Fitting a nanobody to a helix and its flanking loops on a 4,5-dioxygenase

A surface that mixes small nonpolar groups with polar ones sets a binder two tasks at once: it must cover the exposed hydrocarbon, and it must replace the hydrogen bonds that polar groups lose when water is displaced. The site considered here, on a 4,5-dioxygenase from Gammaproteobacteria, was of this kind. A helix presented proline, glycine and valine, while nearby loops offered aspartate, glutamine and serine alongside methionine and phenylalanine.

The target, possibly a single domain of the enzyme, had this sequence: MTFPKNIHENYHAHIYFDQPSAGVAKQLRQQVIEQFSLPVGNFNEKLVGPHLMWSFSITFTSSDFEALIAWLENHRQSFSVLVHALTGDDLKDHTDFAYWLGTPVELNLSGL

The starting nanobody had this sequence: QWQLVESGGGLVQAGGSLRLSCTASGFTSRISARGWYRQTAGNEREWVAAIFDGGYTSYADSVKGRFTISRDNAKNTVYLQMNSLKPEDTAVYYCAARDGYPFSNPSLIKYWGQGTPVTVSS

Predicted starting complex, target first:
Amino acid sequence: MTFPKNIHENYHAHIYFDQPSAGVAKQLRQQVIEQFSLPVGNFNEKLVGPHLMWSFSITFTSSDFEALIAWLENHRQSFSVLVHALTGDDLKDHTDFAYWLGTPVELNLSGL
Amino acid sequence: QWQLVESGGGLVQAGGSLRLSCTASGFTSRISARGWYRQTAGNEREWVAAIFDGGYTSYADSVKGRFTISRDNAKNTVYLQMNSLKPEDTAVYYCAARDGYPFSNPSLIKYWGQGTPVTVSS
Repeated sequence: MTFPKNIHENYHAHIYFDQPSAGVAKQLRQQVIEQFSLPVGNFNEKLVGPHLMWSFSITFTSSDFEALIAWLENHRQSFSVLVHALTGDDLKDHTDFAYWLGTPVELNLSGL
Repeated sequence: QWQLVESGGGLVQAGGSLRLSCTASGFTSRISARGWYRQTAGNEREWVAAIFDGGYTSYADSVKGRFTISRDNAKNTVYLQMNSLKPEDTAVYYCAARDGYPFSNPSLIKYWGQGTPVTVSS
């Protein structure tokens, strides 16, 4: 399990939740919107892409990395967070260039 | 050492009501989510209702509008009020607790009660 390292330029963070915890996850998403001027994705109450739990995303760059990761560590509580690079190679981005806050969630890599 | 003790199960006619209670003892660490699962023979435990430390509640679609989860922090007790019961609600009901917010996967639950049977006759 590898803590996020700021060695790329562009990133996504994905916060994973489920139906029982959706209301709490929505509160966290609103807190991110209020704290940061970063693109925040749809609140997905369905499986999308490689993600095997419900999720929402945050798009950010190396310049916001330390502030966002520190904030997420302090506010995500036990929600799992995938932090991955955006390099153009989707498989590497979700494997070699992927980092976790909290317990990793299984990903469906077969379509990458 | 954590103990969760359920009570309130039993036999009831369809359309009736029951209230389940789950009293916790031995808590020395934070618990952020408590709730109820149920299990029918030959099936996995399925999530029914959850209550979170901030007061937010949530329900499985099959019980929305009929079941209400609540808590009494002074008694360390979580309740499940079950109204308008149907034969398909027949199951063993388990209270569940964890330090964490995802609550739908039984593998994430750290503490289980021993279960209380509920039978709803037609």

Residues were numbered sequentially along each chain, without an antibody numbering scheme. All structures and binding outcomes described here were computed, and none was measured. A script made each edit on the best design so far, called the parent.

In the starting model, the binder's framework residue Trp47 and its CDR2 residues Phe52, Tyr56 and Ser58 lay against the target helix between Gln19 and Val24. The CDR3 segment from Tyr101 to Ser104 touched the same helix and reached the target's loops at Asp18 and from Gln77 to Phe79.

The first design changed Ser104 to Phe in CDR3. The serine touched target Asp18 and Pro20, hydrogen bonding to the aspartate through both backbone and hydroxyl. The edit was predicted to weaken binding greatly and was discarded. No reliable pose emerged, perhaps because a rigid aromatic ring could not be accommodated so close to the aspartate.

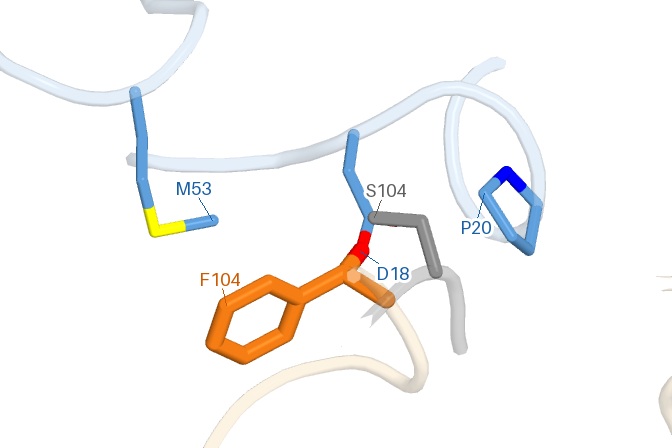
Ser104 to Phe, with the old side chain in gray, the new one in orange and target Asp18, Pro20 and Met53 in blue. Dashes in these pictures mark polar contacts in a single prediction; the text goes by what most predictions agree on, which may be fewer bonds.

In CDR2, Ser58 to Leu replaced a residue that rested on target Pro20 and hydrogen bonded to its backbone. This design came out far behind the parent in the prediction. The complex could not be modelled with confidence; the lost hydroxyl and the added bulk may both have contributed.

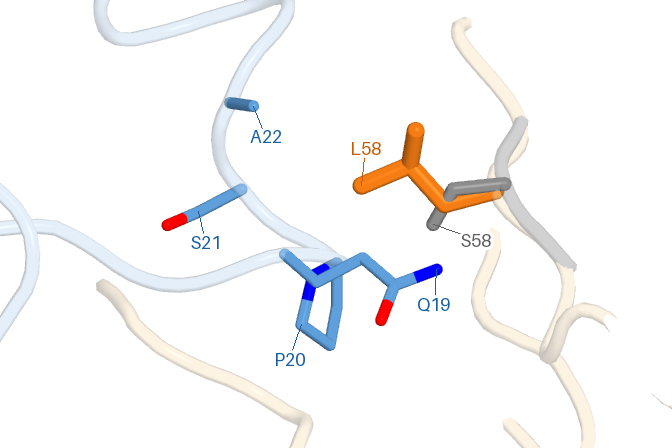
Ser58 to Leu, laid onto the parent's pose, beside target Gln19, Pro20, Ser21 and Ala22.

Gly100 to Asn added a side chain where CDR3 had only grazed target Ser78. The edit was predicted to strengthen binding, and the design became the parent. Asn100 hydrogen bonded to target Ser80, suggesting that its amide had found an unused polar partner. Elsewhere, binder Ser32 gained a hydrogen bond to target Ser78, binder Tyr101 settled against that same serine, and binder Pro102 met target Met53.

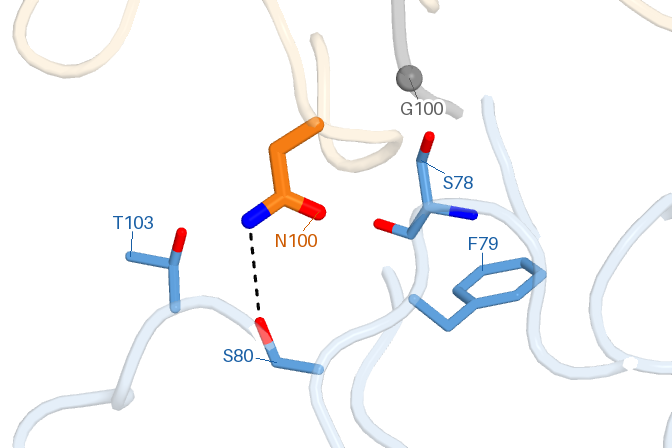
Gly100 to Asn, with target Ser78, Phe79, Ser80 and Thr103.

The neighbouring edit, Asp99 to Thr, altered another residue in marginal contact with target Ser78. Predicted binding was severely impaired, and the aspartate was retained. The variant had no dependable pose. So faint a contact did not explain the loss, although the aspartate may have helped to shape CDR3.

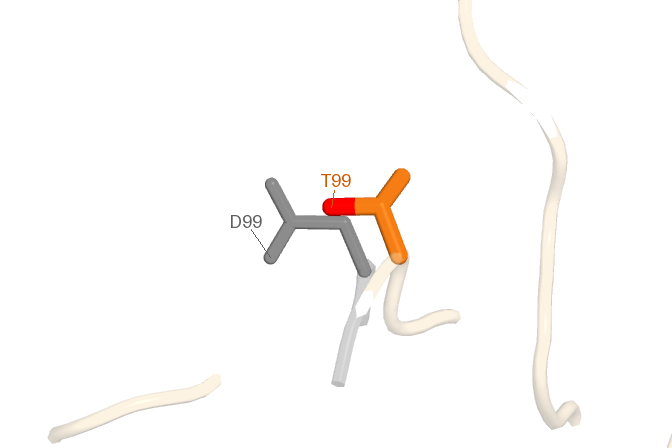
Asp99 to Thr, with no target residue near enough to be drawn.

Phe52 to Thr exchanged a CDR2 ring that lay across target Pro20, Ser21 and Val24. The prediction put this design far behind, and its placement on the target was uncertain. Threonine was probably too small and polar to cover the stretch of helix that the ring had shielded.

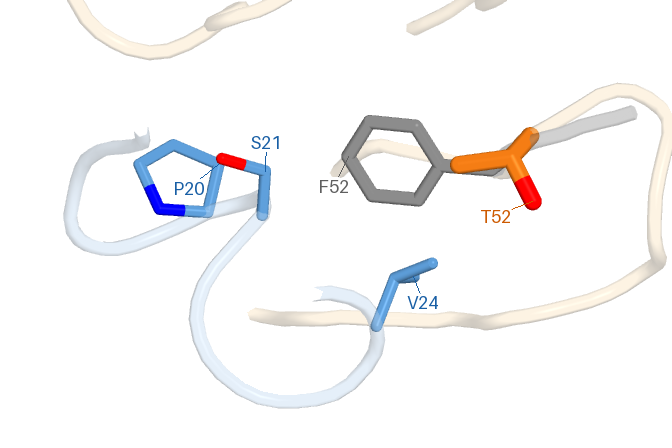
Phe52 to Thr, laid onto the parent's pose, with target Pro20, Ser21 and Val24.

Asn100 to Leu put a hydrocarbon of similar size in place of the amide bonded to target Ser80. This was predicted to weaken binding, so the asparagine stayed. Leucine leaned on target Thr103 instead, a contact that apparently did not repay the lost hydrogen bond.

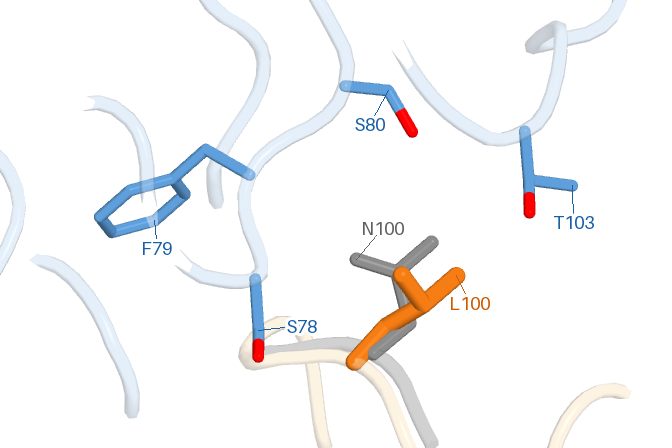
Asn100 to Leu, with target Ser78, Phe79, Ser80 and Thr103.

In CDR1, Ser32 to Thr added a methyl group to a residue that hydrogen bonded to target Ser78. The design fell far behind in the prediction and yielded no trustworthy pose. Since threonine also carries a hydroxyl, the likely difficulty was its branch, which could have crowded the site or turned the hydroxyl away.

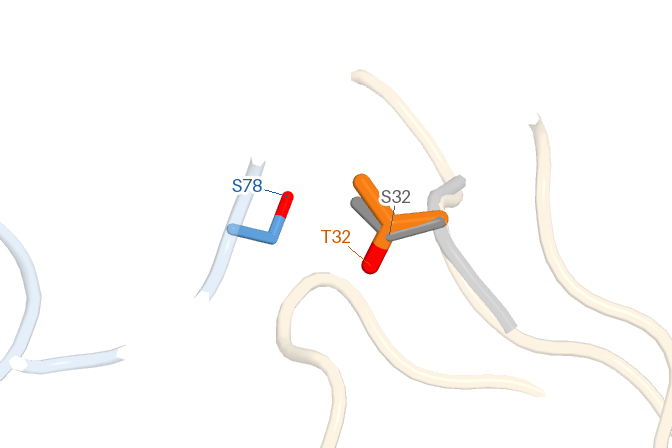
Ser32 to Thr, beside target Ser78.

Phe103 to Glu introduced a charge at a CDR3 residue that lay against target Pro20 and bonded through its backbone to target Asp18. A large weakening of binding was predicted, and the edit was dropped. The glutamate only brushed target Asp18 and Met53 in a rearranged interface. Binder Arg98 gained a salt bridge to Asp18, and binder Pro102 reached target Tyr16 and Phe17. However, binder Ser58 and Tyr101 lost their packing against the helix, and binder Ser104 its backbone bond to Asp18. Removing nonpolar cover while bringing a second carboxylate near the aspartate plausibly drove the shift.

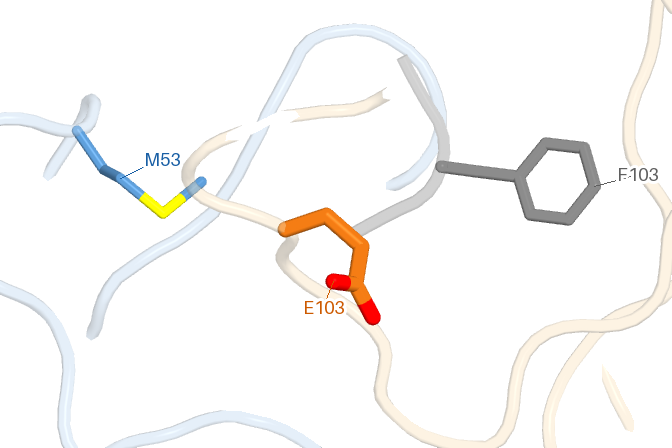
Phe103 to Glu, with the parent laid onto the new pose, near target Met53.

Ala33 to Val enlarged a CDR1 residue that had no consistent contact with the target. The design came out ahead in the prediction and became the parent, carrying both Val33 and Asn100. Valine made no consistent contact either, so the interface did not explain the gain. Better packing within the nanobody was one possibility.

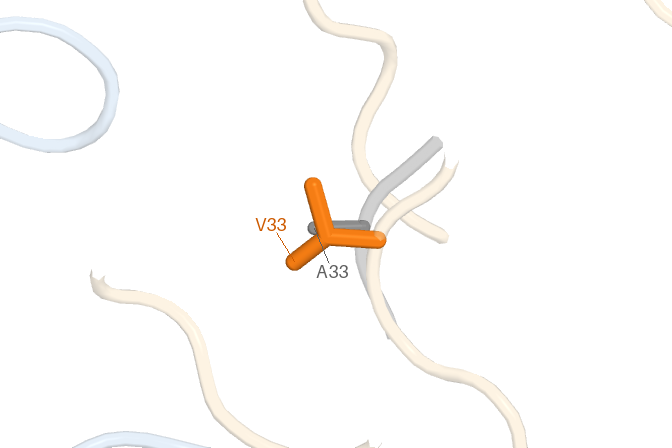
Ala33 to Val, with no target residue close enough to appear.

Ser104 to Met replaced the serine that touched target Pro20 and bonded twice to target Asp18. Predicted binding was essentially unchanged, and the parent was kept. Methionine preserved the backbone bond and lay against both target residues. The hydroxyl thus seemed replaceable, with a flexible chain fitting where the phenylalanine ring had not.

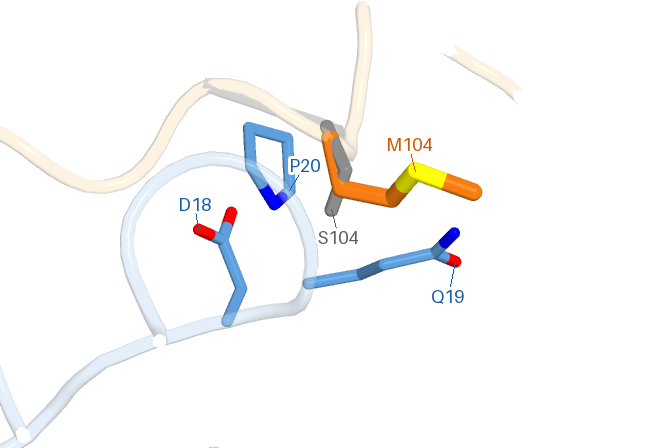
Ser104 to Met, with target Asp18, Gln19 and Pro20.

One position along CDR3, Asn105 to Thr changed a residue without a persistent target partner. The design came out level in the prediction and was not adopted. Threonine likewise stayed off the target, and an added hydrogen bond from binder Asn100 to target Thr103 brought no evident benefit.

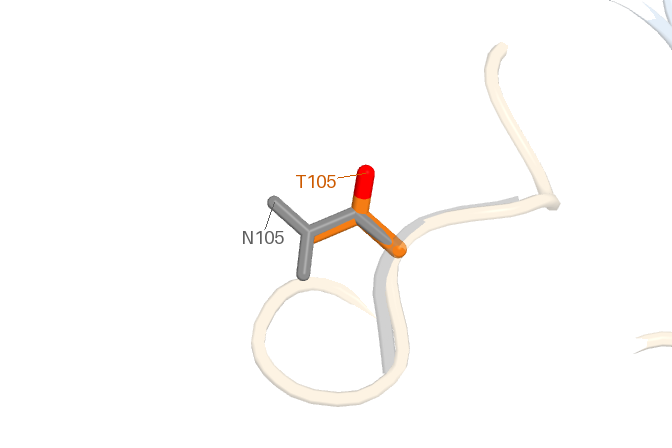
Asn105 to Thr, with no target residue within drawing range.

Ser58 to Val substituted a small branched hydrocarbon for the serine that touched target Pro20 and bonded to its backbone. The edit was predicted to impair binding and was set aside. Valine kept the packing but could not form the bond. Together with the larger loss for leucine, this suggested that both the hydroxyl and a small size mattered.

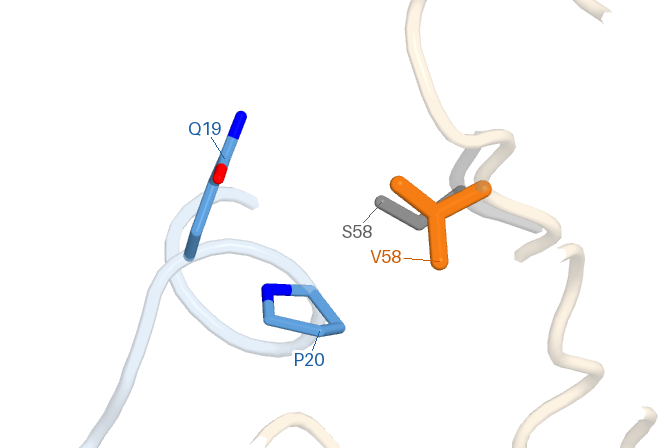
Ser58 to Val, beside target Gln19 and Pro20.

Tyr56 to Ser removed a CDR2 ring that covered target Gly23 and Val24. The prediction showed little difference, and the parent stood. Serine scarcely reached Val24, but binder Phe52 gained contact with that valine and may have compensated.

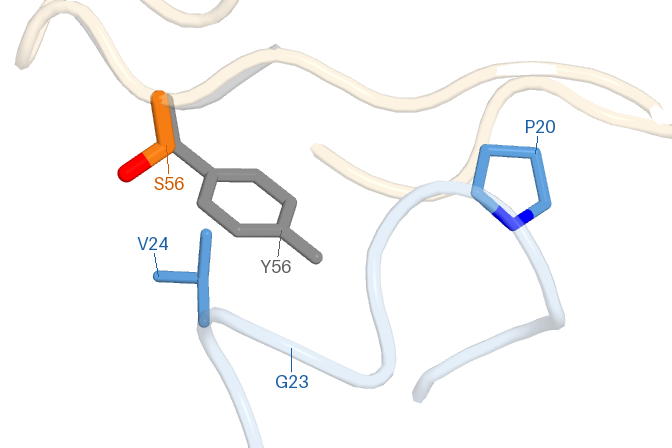
Tyr56 to Ser, with target Pro20, Gly23 and Val24.

Leu108 to Trp enlarged a CDR3 side chain that just reached target Met53. Binding was predicted to be much the same, so leucine remained. The indole did rest against the methionine, but extra contact at this apparently peripheral position seemed to be worth little.

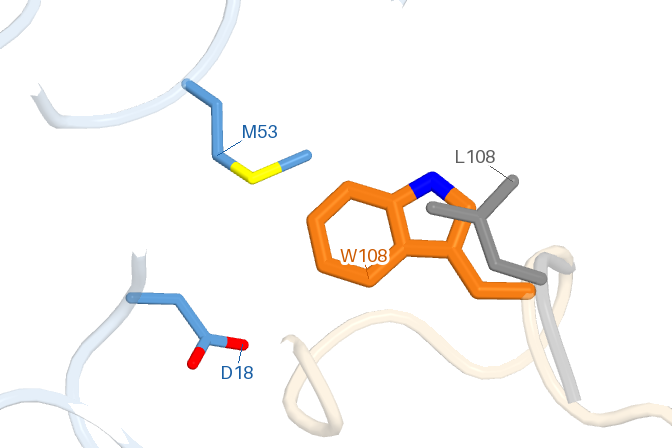
Leu108 to Trp, with target Asp18 and Met53.

Tyr56 to Phe took only the hydroxyl from the ring over target Gly23 and Val24. This design roughly matched the parent in the prediction and did not replace it. Both contacts persisted, and binder Phe52 again met Val24, implying that the hydroxyl contributed little.

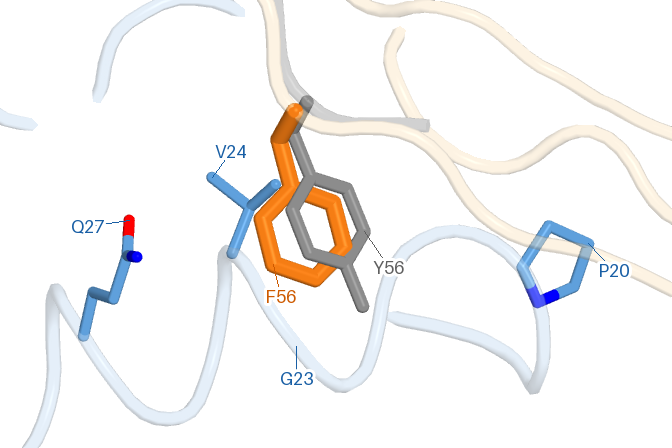
Tyr56 to Phe, with target Pro20, Gly23, Val24 and Gln27.

Pro102 to Trp placed a large aromatic group where the CDR3 proline touched target Met53. The edit was predicted neither to strengthen nor to weaken binding appreciably, and was not kept. Tryptophan spread over target Met53, Thr103, Pro104 and Val105, and binder Ser104 gained packing against target Asp18. Binder Tyr101 lost its contact with target Val24, however, which may have offset those gains.

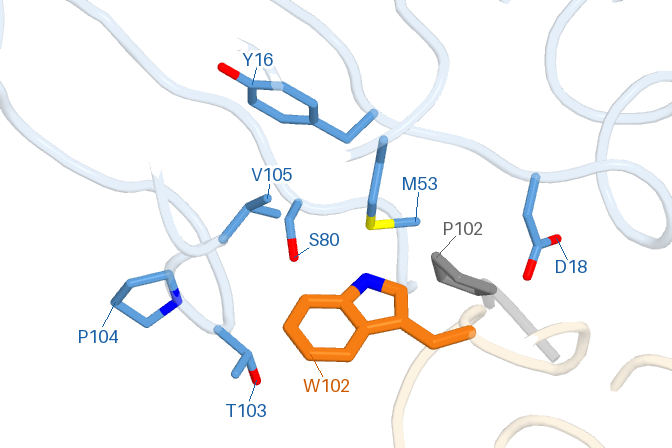
Pro102 to Trp, among target residues including Asp18, Met53, Thr103, Pro104 and Val105.

Tyr56 to Ala reduced the side chain over target Gly23 and Val24 to a methyl group. Predicted binding held about steady, and the parent was unchanged. Alanine only skimmed Val24, while binder Phe52 picked up that valine and binder Pro102 touched target Asp18. With three substitutions tolerated, the tyrosine appeared dispensable.

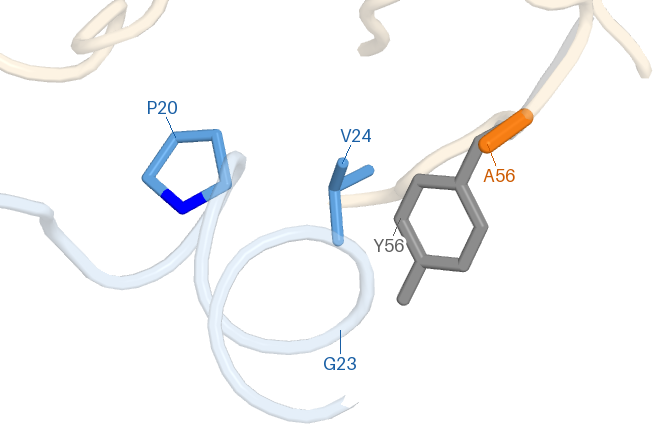
Tyr56 to Ala, with target Pro20, Gly23 and Val24.

Asn100 to Tyr exchanged the amide bonded to target Ser80 for a phenol. In the prediction, the design came out far behind its parent. Like leucine, tyrosine lay against target Thr103 and made no bond to Ser80. Its hydroxyl probably sat too far out to substitute for the amide, and its bulk may have deepened the loss.

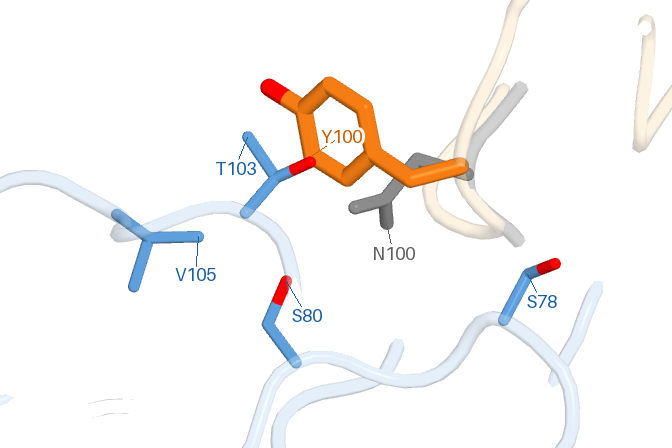
Asn100 to Tyr, with target Ser78, Ser80, Thr103 and Val105.

Pro102 to Leu replaced the proline against target Met53 with a branched aliphatic residue. This edit was predicted to improve binding and was carried forward. Leucine contacted target Phe17, Asp18 and Met53. Binder Tyr101 also gained a backbone hydrogen bond to target Ser21, and binder Ser104 packed against Asp18. Leucine seemed to fill space beside the existing interface without drawing Tyr101 off target Val24, as had happened with tryptophan.

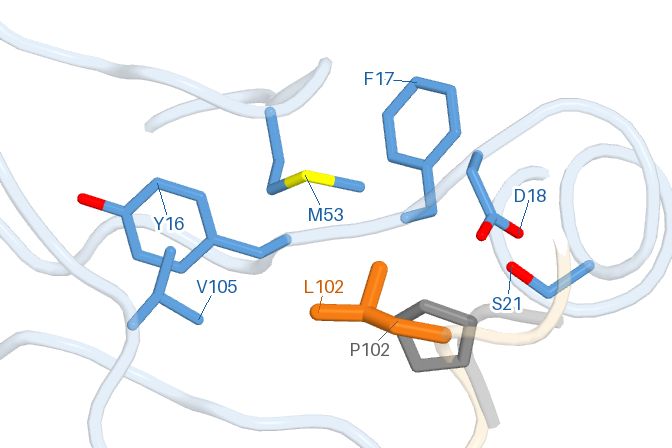
Pro102 to Leu, among target residues including Phe17, Asp18, Ser21 and Met53.

That design was the best overall. It combined Gly100 to Asn, Ala33 to Val and Pro102 to Leu, came out far ahead of the starting nanobody in the prediction, and had a confidently modelled interface.

Its sequence was: QWQLVESGGGLVQAGGSLRLSCTASGFTSRISVRGWYRQTAGNEREWVAAIFDGGYTSYADSVKGRFTISRDNAKNTVYLQMNSLKPEDTAVYYCAARDNYLFSNPSLIKYWGQGTPVTVSS

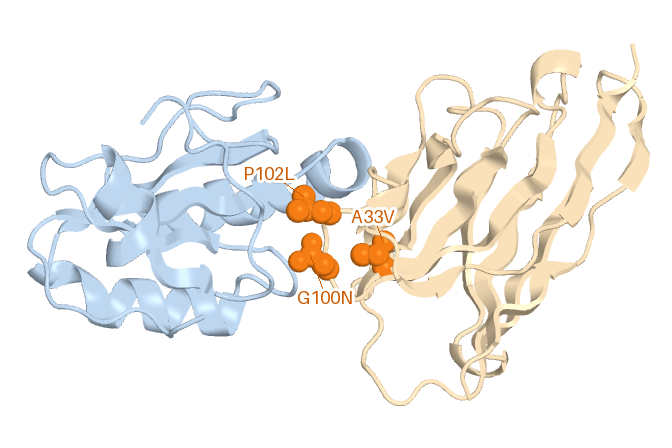
The final complex, with the target in pale blue, the binder in pale orange and the side chains that differ from the start as orange spheres.

Taken together, the predictions favored a binder that covered target Pro20 and supplied well-placed hydrogen bonds around it. The cover came from binder Phe52 and Phe103, where polar replacements were very costly. Binder Trp47 and Tyr101 added aromatic contacts, the latter bridging the helix and the loop around target Ser78, although neither was edited. Compact polar side chains were preferred at three binder positions: Ser58 for the backbone of target Pro20, Ser32 for target Ser78, and Asn100 for target Ser80. Target Asp18 was held by the backbone of binder residues 103 and 104, with serine or methionine acceptable at 104.

The predictions also favored moderate aliphatic bulk in the binder, with leucine at 102 against target Phe17 and Met53 and, for reasons the contacts left open, valine at 33. They were indifferent to the edits tried at binder positions 56, 105 and 108. They argued against an aromatic ring at 104, a negative charge at 103, branched or bulky replacements at 32, 58 and 100, and treating Asp99 as expendable because it made so little contact.